Biochemist: We have a nanobody against a bacterial DUF1203 domain-containing protein.

The target: MSRYRIAGLSPEPFATLGALDDASLRAHGMRRIVADSPNGYPCRISLADATPGDSVLLLTFEHHPCDGPYRSSGPIYVREGATAASYDDALPAFLRTRTLSLRAYDADGWMRGARVAAGAEADAALAELLDDPDTTEVHAHNARTGCFMCRIDRV

The starting binder: QVKLEESGGGLVQAGGSLRLSCAASEREARHYPMAWFRQAPGAEREFVAVILGKDGETYYADSVKGRFTISRDNAKVTVYLQMNNLKREDTAVYFCAVLVISRRGSPNNIEMYWGQGTQVTVSS

How does it sit?

Structural biologist: Numbering each chain sequentially, the binder's F37, F47, V50, L99, M112 and W114 cover the target helix running from E12 to A19. CDR2 meets the target's L20 and D21, while CDR3 reaches H28 and the strand carrying L59 and E62. All structures and outcomes here are computed, not measured, and may be mistaken.

Biochemist: Do E57K, N108L and N109R together help, hurt or do nothing?

Structural biologist: They are predicted to help. In CDR2, K57 replaces a like-charge pairing with a salt bridge to the target's D21. In CDR3, both asparagines only grazed the target's E62. Now L108 packs against T60 and makes a backbone hydrogen bond with E62, while R109 forms a salt bridge with it. Matching the target's acids plausibly contributes, though no substitution is tested alone. This becomes the template, the best design so far.

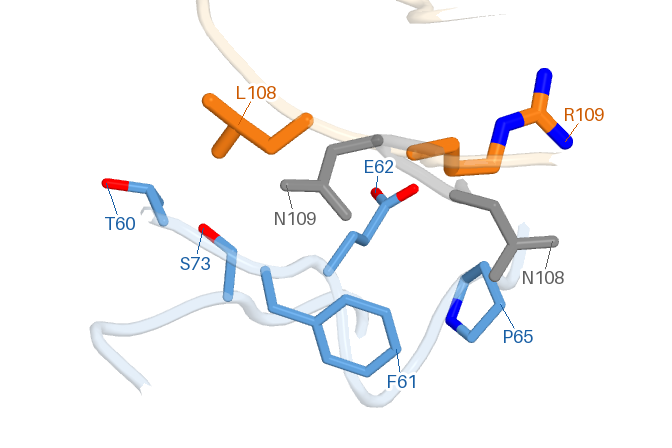
N108L and N109R near target T60, E62 and P65, with the old binder laid onto the new pose, old side chains gray, new ones orange and target residues blue. Dashes in these pictures mark polar contacts in a single prediction; only those that persist from model to model count as bonds in the text.

Biochemist: Would L99I, I101L and R103S weaken the binder's grip?

Structural biologist: Yes, greatly, by prediction. In the template's CDR3, L99 rests on the target's P13, T16 and L17, I101 rests on H28, and R103 brushes H28. The variant has no reliable pose, so I cannot assign blame. We keep the template.

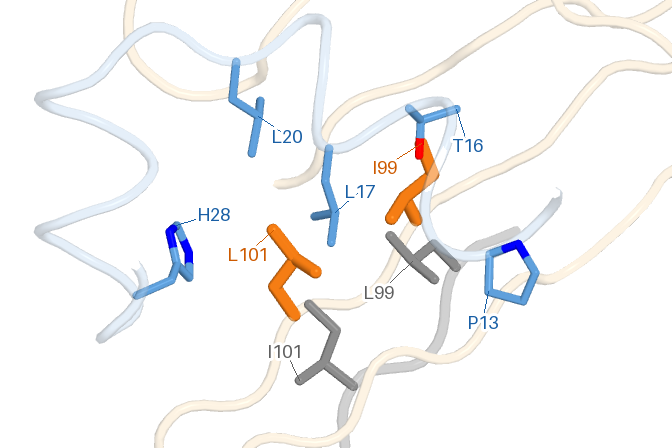
L99I and I101L beside target P13, T16, L17 and H28.

Biochemist: Is M112L positive, negative or null for affinity?

Structural biologist: Strongly negative, as modelled, so methionine stays. Both side chains at this CDR3 position pack against the target's E12 and P13, so the contacts don't explain the drop. Perhaps flexible methionine fits where branched leucine is awkward.

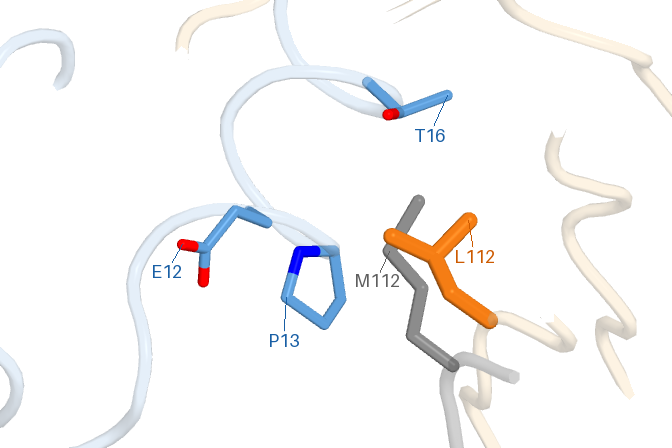
M112L beside target E12, P13 and T16.

Biochemist: How would you rate P107A?

Structural biologist: It is expected to help. Proline and alanine alike only skim the target around T60 and S73, but their CDR3 neighbours gain. R104 forms a salt bridge with the target's E62 and packs on R71, and L108 adds a backbone hydrogen bond to T60. Removing proline's ring may let the loop settle along the strand. This is the new template.

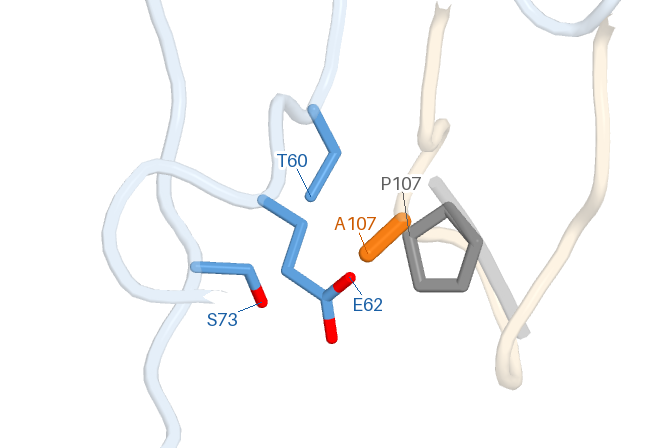
P107A near target T60, E62 and S73.

Biochemist: Would R104D hurt?

Structural biologist: Yes, it is predicted to weaken binding. The binder's R104 pairs with the target's E62 and lies against R71 despite their like charges. Aspartate makes a salt bridge with R71 instead, but gives up both the packing and the E62 pairing, apparently a poor trade. Arginine stays.

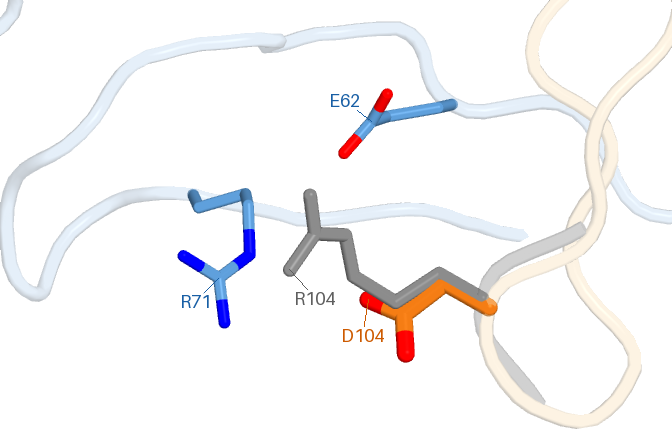
R104D beside target E62 and R71.

Biochemist: What sign would you give S106A?

Structural biologist: Null, most likely, in the model. Either residue at this CDR3 position only grazes the target's T60, so the hydroxyl seems dispensable. The template is unchanged.

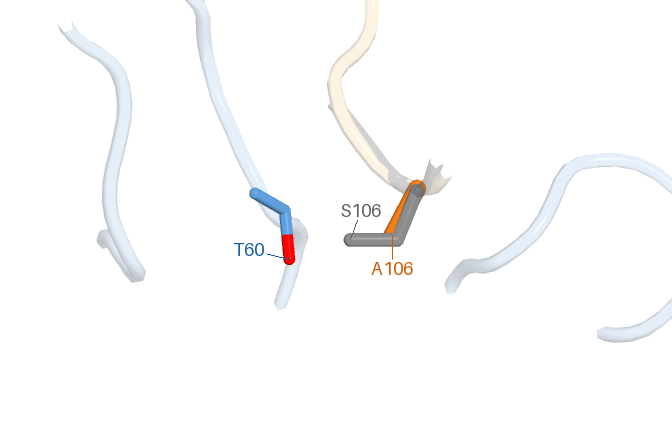
S106A near target T60.

Biochemist: Do L99F, R103K and R104Y help or hurt?

Structural biologist: They are predicted to hurt badly. The template has L99 on the target's first helix, R103 hydrogen-bonded to the backbone of A27 and H28, and R104 at E62 and R71. The variant finds no convincing pose. Phenylalanine might crowd the helix, and tyrosine cannot make a salt bridge, but the effects are inseparable here. None is kept.

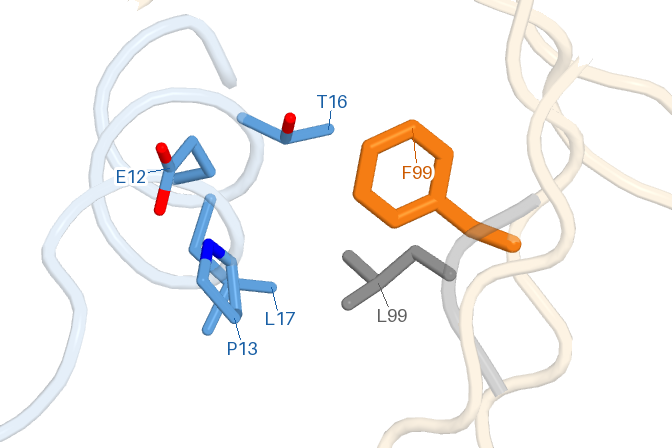
L99F beside target E12, P13, T16 and L17.

Biochemist: Would Y59H with R103L loosen the grip?

Structural biologist: Yes, the computed loss is large. The binder's Y59, in CDR2, spans the target's A19, L20 and D21 and hydrogen-bonds to S24. Histidine holds only A19, through packing and a bond to its backbone. L103 makes no lasting contact, and framework F47 leaves the target's T16 and A19. Either substitution could be responsible, and both are dropped.

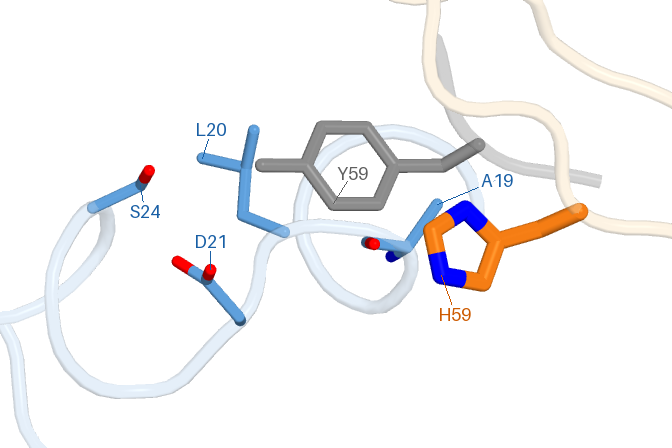
Y59H near target A19, L20, D21 and S24.

Biochemist: And Y59L alone, positive or negative?

Structural biologist: The prediction is strongly negative. Leucine keeps only the target's A19, and the binder's F47 and V50 both come off T16. Like histidine, it lacks tyrosine's reach, suggesting that the ring and hydroxyl together seat this side of the interface. Tyrosine stays.

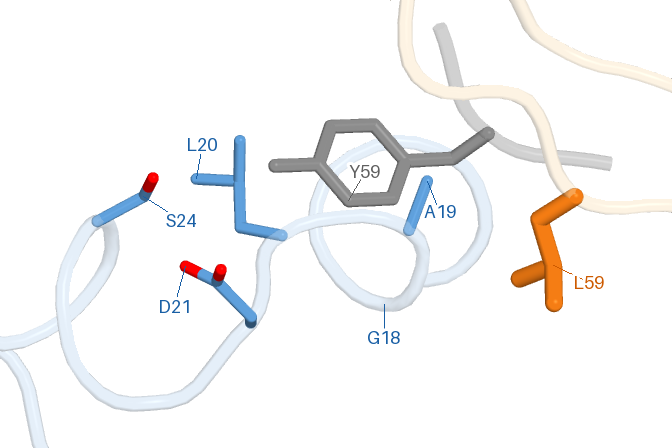
Y59L near target A19, L20, D21 and S24.

Biochemist: Rate R103K by itself.

Structural biologist: Neutral, as computed. Arginine's hydrogen bonds to the target backbone at A27 and H28 give way to glancing lysine contacts, so those bonds appear to matter little. That points to L99F, R104Y or the combination in the earlier triple variant. We keep arginine.

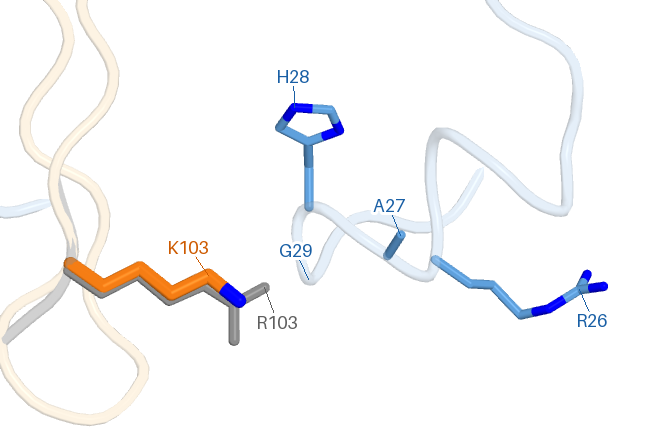
R103K near target A27, H28 and G29.

Biochemist: Would P33D with S106T weaken binding?

Structural biologist: No, they are predicted to improve it. In CDR1, P33 had no steady contact, whereas D33 hydrogen-bonds to the target's H28, a natural partner for a carboxylate. T106 only brushes T60, as serine did. The binder's L52 also gains H28 and I101 gains L17, although R104 loses its salt bridge with E62. The contacts point toward D33, but it is not tested alone. Both enter the template.

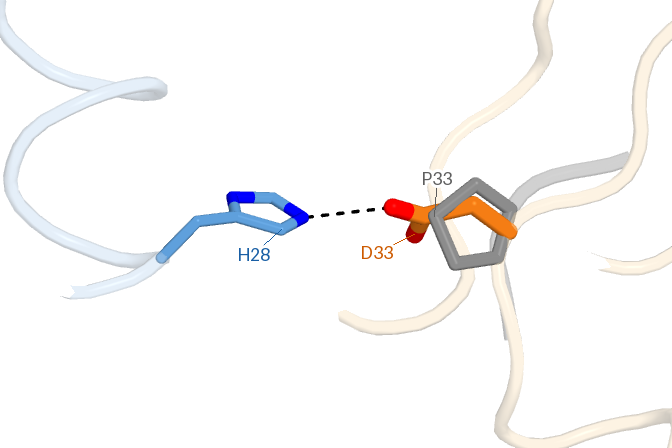
P33D beside target H28.

Biochemist: Is A35S positive, negative or null?

Structural biologist: Null is the prediction. This CDR1 residue hardly reaches the target's T16 either way, and the added hydroxyl finds no target partner. Alanine stays.

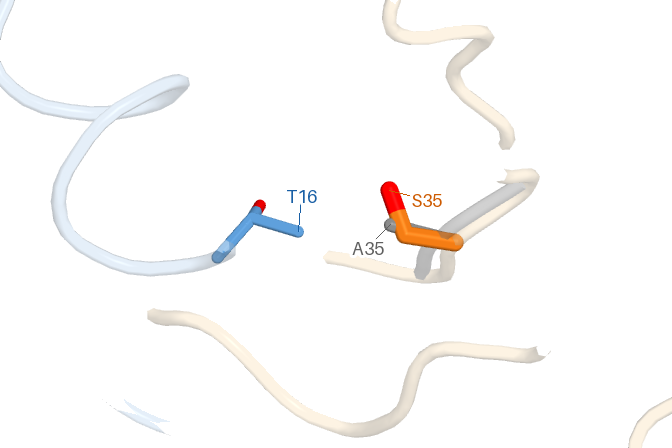
A35S near target T16.

Biochemist: What is the verdict on A35I, L52R and L108I?

Structural biologist: They are expected to hurt severely. I35 now packs against the target's T16, and I108 keeps leucine's contacts with G29, M30 and the strand. R52 retains L20 but trades packing on H28 for a hydrogen bond to S24. Meanwhile, the binder's D33 loses H28 and Y59 loses D21. Disruption around H28 is a plausible cause, without singling out a substitution. The template stands.

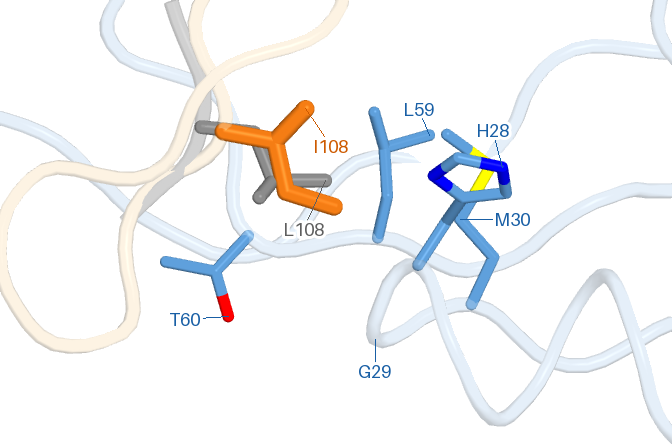
L108I near target G29, M30, L59 and T60.

Biochemist: Would T106D cost any grip?

Structural biologist: No, modelled binding holds steady. Aspartate skims the target's T60 just as serine, alanine and threonine do, so this position seems tolerant. Threonine stays.

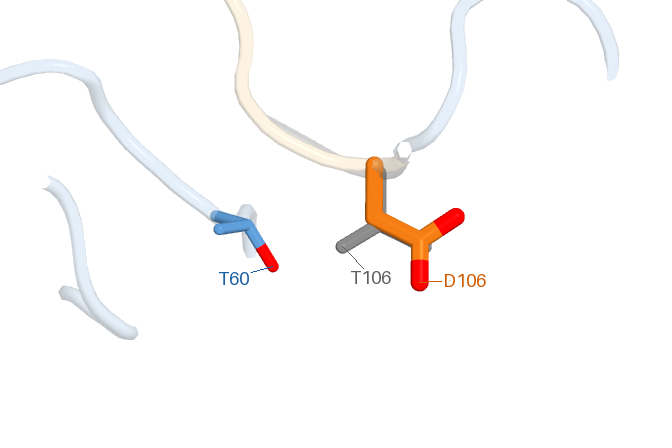
T106D near target T60.

Biochemist: What sign does R103K take on this template?

Structural biologist: Null again, by prediction. Lysine gives up the hydrogen bond to the target's A27 backbone and lightly touches A27 through G29, at no evident cost. Arginine remains.

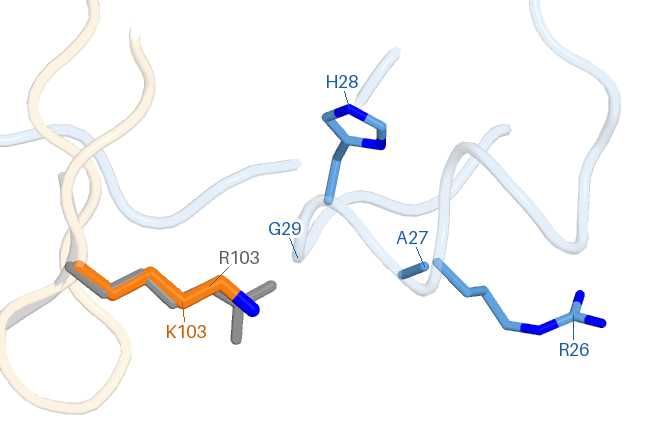
R103K near target A27, H28 and G29.

Biochemist: Do L52H, R109Q and M112E help, hurt or do nothing?

Structural biologist: They are predicted to hurt greatly. In the template, L52 packs on the target's L20 and H28, R109 engages E62 and P65, and M112 covers E12 and P13. The variant has no trustworthy pose. It removes a salt bridge, makes two hydrophobic contact residues polar and could put an acid beside E12, any of which might matter. It is not kept.

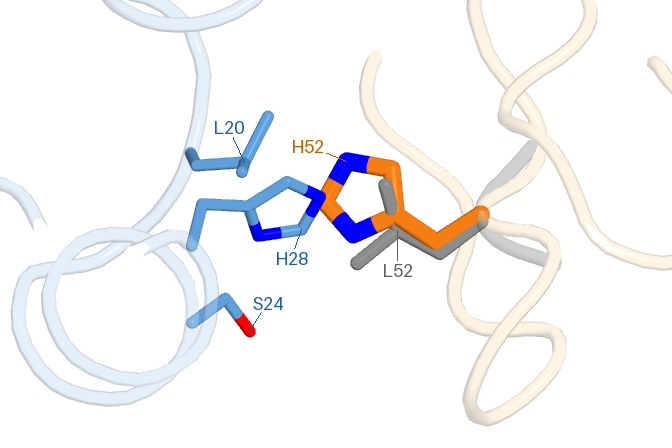
L52H near target L20, S24 and H28, with the variant laid onto the earlier design's pose.

Biochemist: Which design comes out best?

Structural biologist: The one carrying P33D, E57K, S106T, P107A, N108L and N109R. It is predicted to bind far better than the start, with a confidently modelled interface.

Its sequence: QVKLEESGGGLVQAGGSLRLSCAASEREARHYDMAWFRQAPGAEREFVAVILGKDGKTYYADSVKGRFTISRDNAKVTVYLQMNNLKREDTAVYFCAVLVISRRGTALRIEMYWGQGTQVTVSS

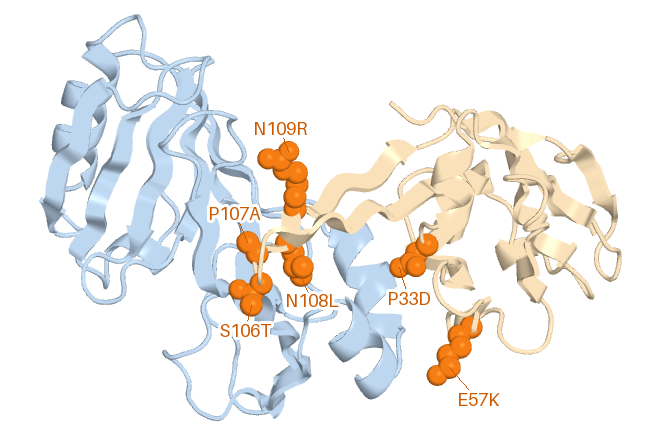
The final complex, with the target pale blue, the binder pale orange and side chains that differ from the start as orange spheres.

Biochemist: So what does this target want from a binder?

Structural biologist: The predictions favor hydrophobic cover over the target's E12 to L20, from the binder's F37, F47, V50, L52, L99, I110, M112 and W114. Tyrosine at binder position 59 and methionine at 112 have the clearest support, since leucine alone at either is very costly.

They also favor K57 and R109 facing the target's D21 and E62, and D33 bonding to H28, although these arrive in combinations. In CDR3, they prefer alanine over proline at 107, with L108 pairing backbone to backbone along the target strand. Binder position 106 tolerates several small residues, 35 takes alanine or serine, and 103 takes arginine or lysine.

Avoid aspartate at binder position 104 and shorter side chains at 59. Be wary of reshaping L99 or making L52 polar, since every variant that does so fares much worse in the predictions, though always alongside other substitutions.